A nanobody against a DUF7336 domain

The surface this nanobody covers on its target, a DUF7336 domain-containing protein from Nitrospirillum, includes an exposed strand edge and the run of loops and short helix leading to an acidic C-terminus. Every structure and outcome described here is computed, not measured.

Target sequence: MNTVYLLYHCYSTEYGENQKMIGVFSDYGKCQHAIEEISDKPGFVDHIDGFNIVEIPMDKTKSDFYLTLIED

Starting nanobody: QVQLQESGGGLVQAGGSLRLSCAASGSDSSLKMMDWDRQAPGKQRELVATISRSGRTLYADSVKGRFTISRDNAKNTVYLQMNSLKPEDTAVYYCNAIQRKGRFYFVLYWGQGTQVTVSS

Computed backbone of the complex, before any changes:
Amino acid sequence: MNTVYLLYHCYSTEYGENQKMIGVFSDYGKCQHAIEEISDKPGFVDHIDGFNIVEIPMDKTKSDFYLTLIED
Amino acid sequence: QVQLQESGGGLVQAGGSLRLSCAASGSDSSLKMMDWDRQAPGKQRELVATISRSGRTLYADSVKGRFTISRDNAKNTVYLQMNSLKPEDTAVYYCNAIQRKGRFYFVLYWGQGTQVTVSS
């Protein structure tokens, strides 16, 4: 089964949720590279643990994703 | 390596109940969030219910008060109790699970689906 890698950034504050899809990548290393390129920028630098790489099956539909409900 | 297997579907009359199960198998799978989705013929897949490892839940508005999601972490199994079933609940129901594999890294697993048919 072929997979893709969704790179997503999200965090919550007292004012609400901040969510951003950064990109879809063909492999994990490209996601890491993208994180490295943007991790020091406003919106990311204070929320490093907001990055999420989700490995997902290609060519399948999915309902909504509530990544902020994923507990560590 | 994680495999999800749904069971418990079937044919039931409107107003009836069914209980779905989804067992996760793998050498040591301790899963994070687990979901039930559904897809009716000709419709888009929709979220039905989700449960975190700690037991926090979220439900679609269309099933609130009728469906209950639960999980048994020792068995790596998630359940969906479906009460007061309606013909519009007819669909293939899919189990999904998310495994954390690293600081930023998650893998989504899909089940194969179980048919629920509610006759009027």

Numbering is sequential along each chain and follows no antibody scheme. The binder's CDR3 lies along the target's strand, pairing backbone to backbone with target I53 and E55. Each round edits the incumbent, the best binder so far, and is compared with it.

Round 1. The edits are S54N+F104L+Y105V. Binder S54 hydrogen-bonds to target E71, F104 rests against target I35, I48 and F51, and Y105 lies on target Y5 and Y28 while hydrogen-bonding to E55. With these edits, predicted binding weakens sharply. No reliable placement emerges. Removing neighboring aromatic rings may undermine CDR3's grip, but the edits cannot be separated.

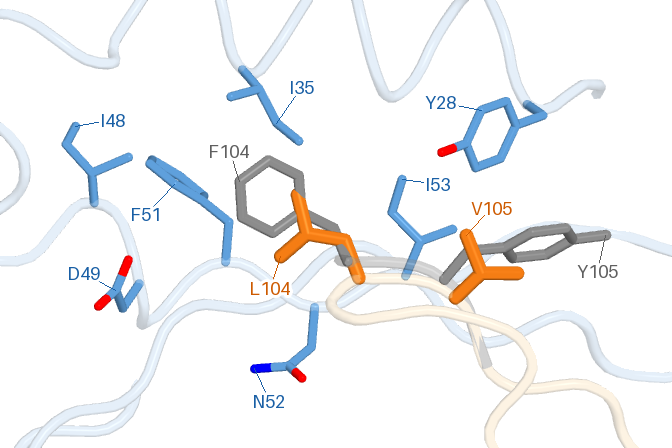
F104L+Y105V near target Y28, I35, I48 and F51, with old side chains in gray, new ones in orange and target residues in blue. Only one of the repeated predictions is pictured each time, with dashes for its possible hydrogen bonds; the text counts only contacts that most of the models share.

Round 2. S52T+F104M replaces a serine hydrogen-bonded to target E71 and the ring beside target I35, I48 and F51. On this prediction, the pair would leave binding about the same, so the incumbent stays. T52 only grazes target E71 and D72, while M104 keeps the contact with F51 and the backbone pairing with I53. Position 104 apparently need not be aromatic.

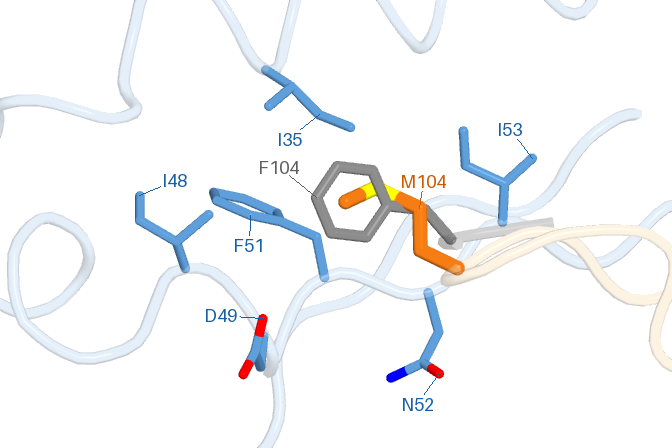
F104M beside target I35, I48 and F51.

Round 3. R100N+R103Y changes CDR3 arginines that form salt bridges with target D72 and D49, respectively. This variant is predicted to bind far more loosely. The model cannot dock it convincingly. Neither replacement is charged, so lost attraction to the acidic target is a plausible cause.

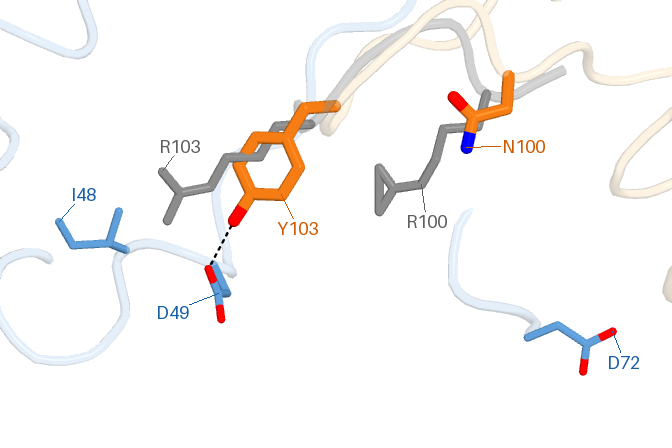
R100N+R103Y with target D49 and D72.

Round 4. R103Y+Y105G alters the partner of target D49 and the tyrosine touching target Y5, Y28 and E55. Judged against the incumbent, it has greatly diminished predicted binding. Again there is no trustworthy pose. Besides the lost charge, glycine offers nothing to pack and may loosen the paired strand.

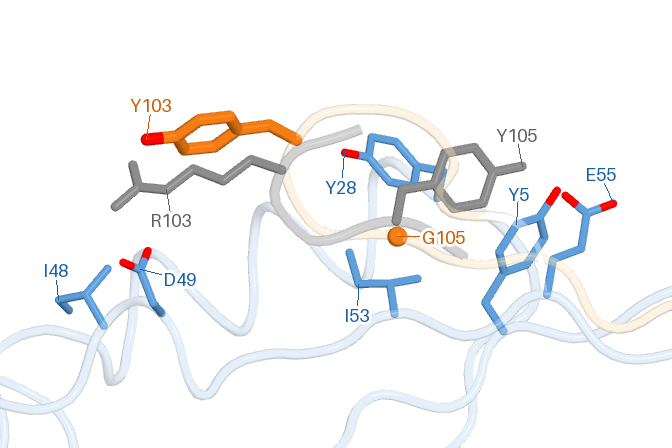
R103Y+Y105G laid onto the incumbent's pose, near target Y5, Y28, D49 and E55.

Round 5. F104I+Y105F changes the ring on target I35, I48 and F51 and removes the hydroxyl from the tyrosine bonded to target E55. The mutant looks like a large step backward in the prediction. Its position on the target is unresolved. The hydroxyl may matter, or branched isoleucine may fit poorly where flexible methionine is tolerated.

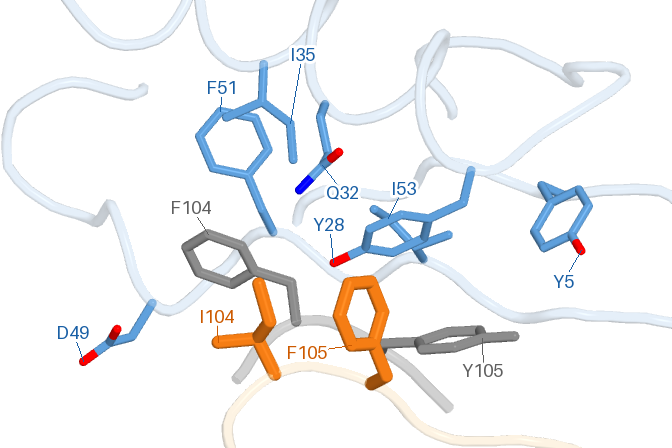
F104I+Y105F laid onto the incumbent's pose, near target Y5, Y28, I35 and F51.

Round 6. L58K replaces a CDR2 leucine that leans on target Y66. Following this edit, the modelled complex is more stable, and the variant becomes the incumbent. K58 makes no persistent contact, while binder S54 trades its side-chain bond to target E71 for backbone pairing with D72. The contacts do not clearly explain the gain, though positive charge may suit a surface that includes target E17.

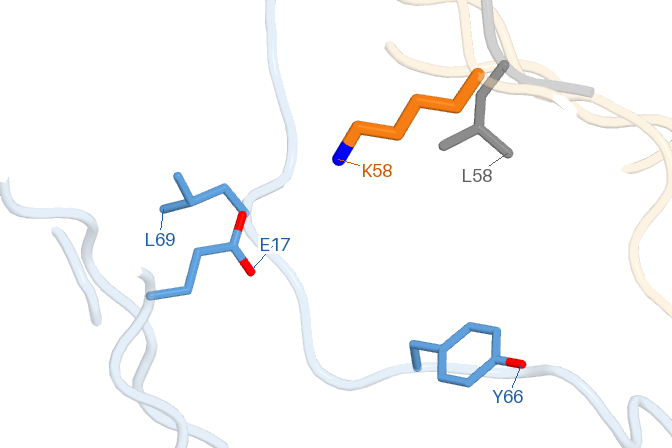
L58K near target E17, Y66 and L69.

Round 7. Next comes S54N+R100E+L108A. Binder S54 bonds to target D72, R100 now has no steady partner, and L108 touches target I56 and F65 while pairing with the backbone of E55. With these edits, predicted binding improves, and all three carry forward. N54 engages target E71, E100 remains unpartnered, and A108 keeps the backbone bond but gives up the side-chain packing. Binder D37 also gains a bond to the backbone of target S63. No single edit can take the credit, but tolerance of S54N and of losing R100 points toward positions 104 and 105 in round 1, and R103Y in round 3.

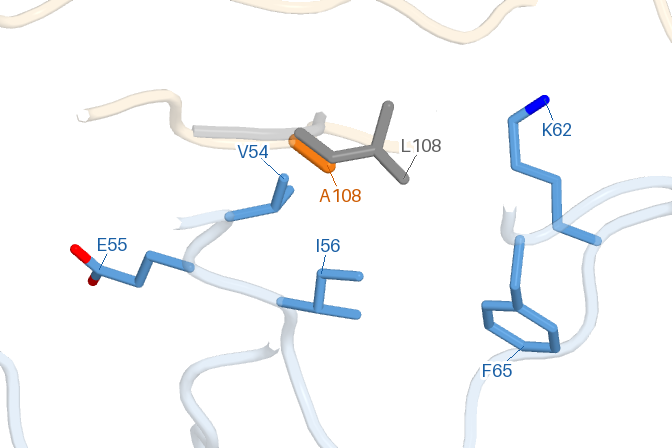
L108A beside target E55, I56 and F65.

Round 8. In K32R+N96R+Y105R, the old K32 brushes target E71 and D72, N96 sits against target K62, and Y105 touches target Y5, Y28 and E55. On this prediction, the edits would make binding much weaker. R32 and R105 form salt bridges with target D72 and E55, but the binder shifts, R96 lands on target Y66, and binder D35 loses its bridge to target K62. An arginine beside that lysine may repel it, and new salt bridges evidently need not compensate for a disturbed fit.

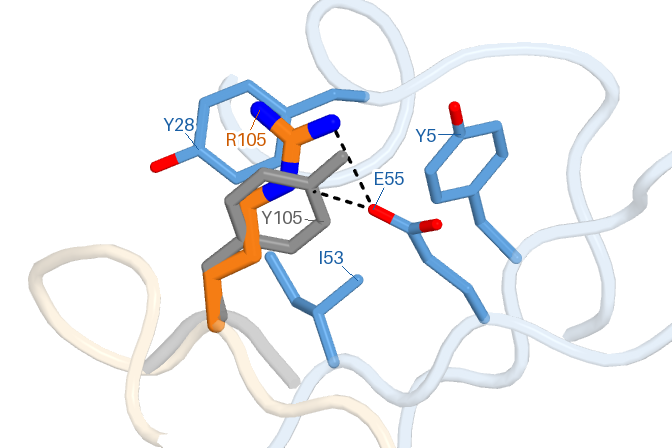
Y105R among target Y5, Y28, I53 and E55.

Round 9. D35F+S52T+R103A changes the aspartate paired with target K62, a serine currently without a steady contact, and the arginine paired with target D49. This combination is expected to bind far more loosely. T52 reaches target D72, but F35 finds no lasting partner, A103 merely skims target Y28, and binder D37 lets go of target S63. Losing charge pairs at both ends of the interface is the likely cost.

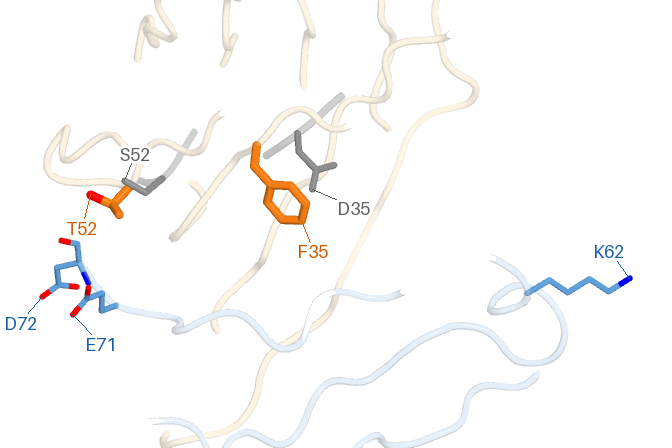
D35F+S52T near target K62, E71 and D72.

Round 10. M33I+F104R replaces a CDR1 methionine touching target L69 and the ring now against target I48, D49 and F51. Judged against the incumbent, the pair improves predicted binding and is carried forward. I33 settles on target I70. R104 retains the F51 contact and I53 backbone pairing, hydrogen-bonds to N52 and the backbone of D49, and forms a salt bridge with D72. Arginine seems suited to a site with a greasy wall and a polar rim, although M33I may share the credit.

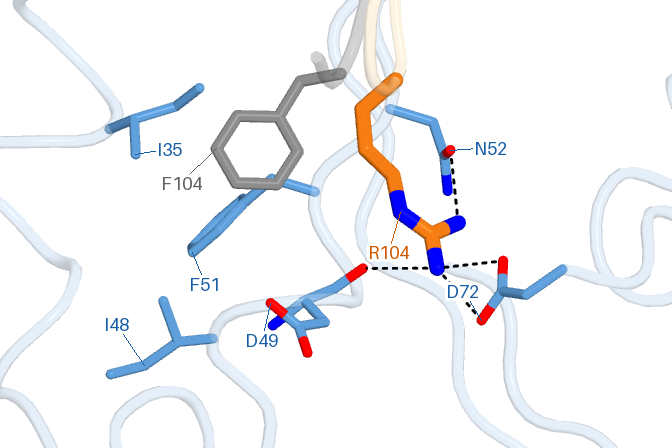
F104R among target D49, F51, N52 and D72.

Round 11. K32T+S52T changes residues now resting on target I70 and L69, respectively. The mutant looks like a step backward in the model and is dropped. T32 scarcely reaches target I70. T52 stays on target L69, but binder T50 loses its packing against target Y66 and L69. Either the loss of lysine's reach and charge or crowding by threonine's extra methyl could be responsible.

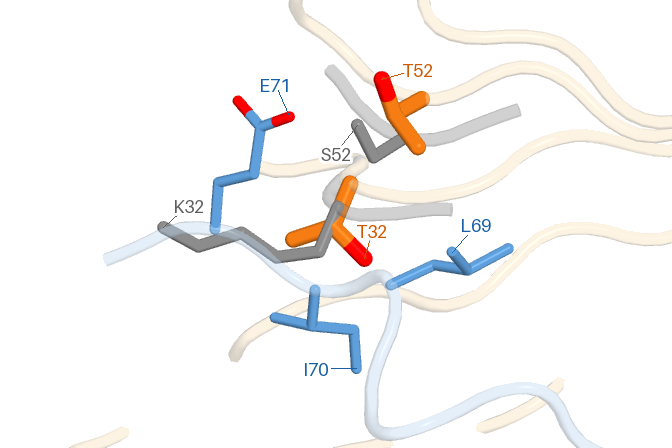
K32T+S52T near target L69, I70 and E71.

Round 12. S52D+V107Y changes the serine on target L69 and the valine on target E55. Following these edits, the predicted complex is far less stable. No dependable binding arrangement appears. Aspartate could be repelled by the target's acidic tail, or tyrosine could be too bulky beside the paired strand.

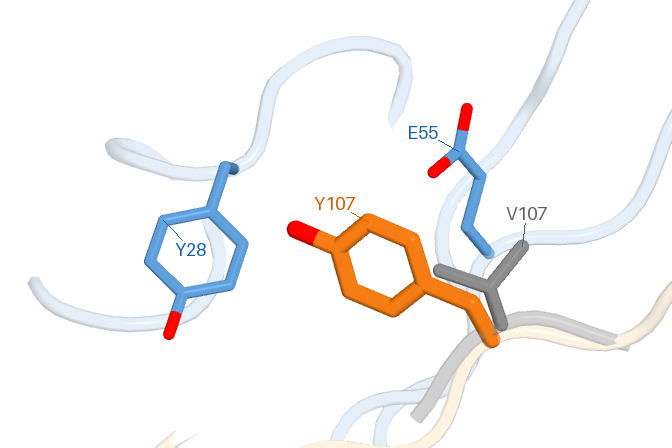
V107Y near target Y28 and E55.

Round 13. S52Y+R104K alters the same serine on target L69 and the arginine linking target D49, F51, N52 and D72. With this pair, modelled binding weakens greatly. K104 still bonds to the backbones of target D49 and I53 but loses F51 and D72. Y52 only glances off the target's tail, and binder L47 and T50 come away from target Y66, suggesting that the large ring pries this flank apart.

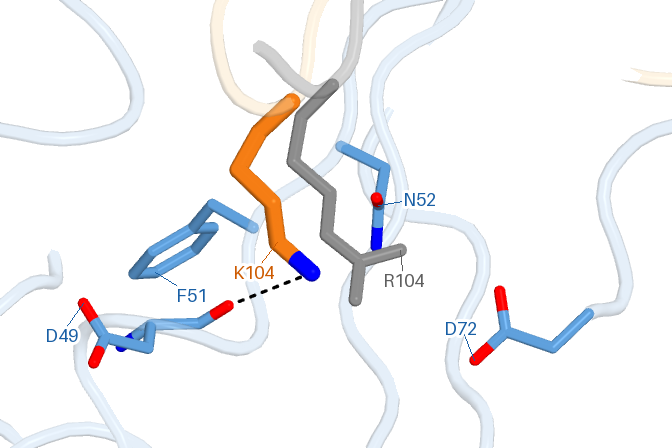
R104K with target D49, F51, N52 and D72.

Round 14. R103N changes only the arginine paired with target D49. On this prediction, it would make binding weaker. N103 has no stable contact, and binder S52 and R56 also lose touch with target L69. This single edit supports a need for a long, positive side chain here, consistent with the tyrosine and alanine variants.

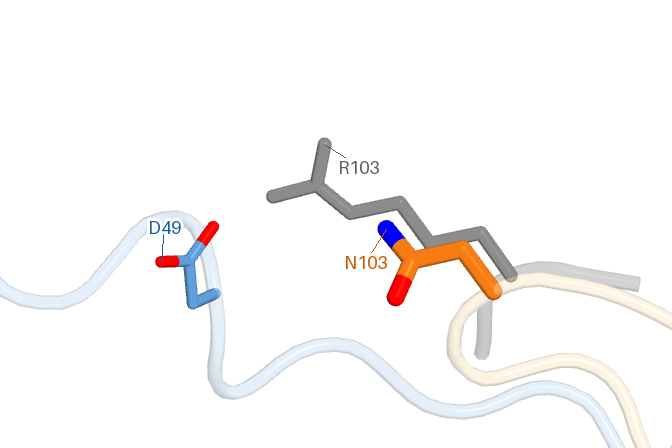
R103N near target D49.

Round 15. R104K+V107I changes the arginine spanning target D49, F51, N52 and D72 and the valine on target E55. The variant is predicted to bind about as tightly as the incumbent, which stays. This time K104 keeps both the F51 contact and the D72 salt bridge, and I107 still rests on target E55. Lysine seems an adequate substitute, making S52Y the likelier culprit in round 13.

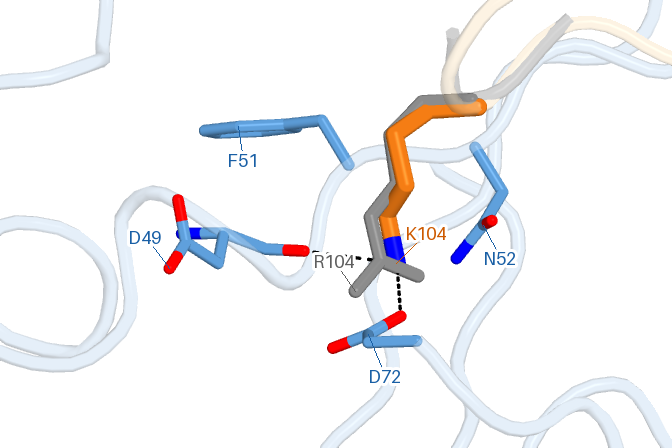
R104K beside target D49, F51, N52 and D72.

Round 16. R104T alone replaces that arginine and its links to target D49, F51, N52 and D72. Judged against the incumbent, it diminishes predicted binding. T104 touches target N52 and keeps the I53 backbone pairing but reaches none of D49, F51 or D72. Binder K32 picks up a bridge to target D72, apparently without making up the loss. Length and charge both seem useful at 104.

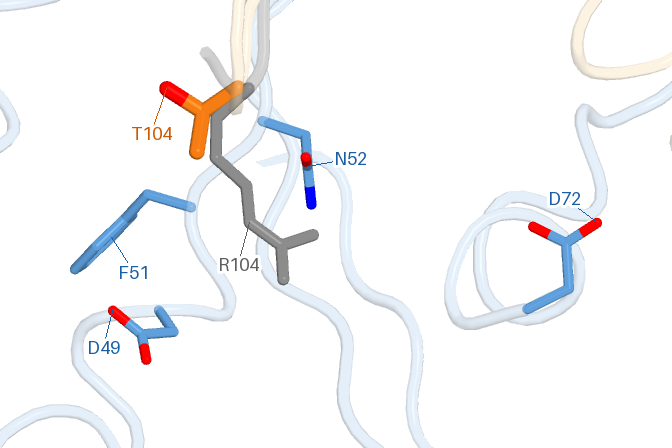
R104T near target D49, F51, N52 and D72.

The best design is the one from round 10, carrying M33I+S54N+L58K+R100E+F104R+L108A. Its predicted binding is far better than the starting nanobody's, and its interface is modelled with confidence. In that model, binder K58 and R56 both form salt bridges with target E17.

Final nanobody: QVQLQESGGGLVQAGGSLRLSCAASGSDSSLKIMDWDRQAPGKQRELVATISRNGRTKYADSVKGRFTISRDNAKNTVYLQMNSLKPEDTAVYYCNAIQEKGRRYFVAYWGQGTQVTVSS

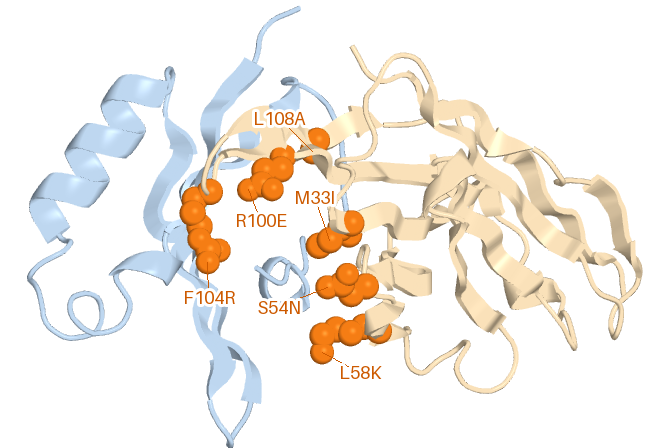
The whole final complex, with the target pale blue, the binder pale orange and side chains that differ from the start as orange spheres.

The predictions favor a binder whose CDR3 pairs through its backbone with target I53 and E55. They favor arginine at binder 103 for target D49, and arginine or lysine at 104 to lie along target F51 and reach D72. Tyrosine at 105 appears to suit target Y5, Y28 and E55. Every variant replacing it fares much worse, although none changes it alone. Binder F106 and W110 supply further packing but are untested, while alanine suffices at 108.

Elsewhere, the predictions favor acidic residues at binder 35 and 37 around target K62, a hydrophobic residue at 33 against target I70, and lysine at 58 near target E17. They argue against removing the charge at 103 or placing a short, branched side chain at 104. With less certainty, since these edits come in combinations, they also disfavor bulk or negative charge at 52, a large ring at 107, and added positive charge facing target K62.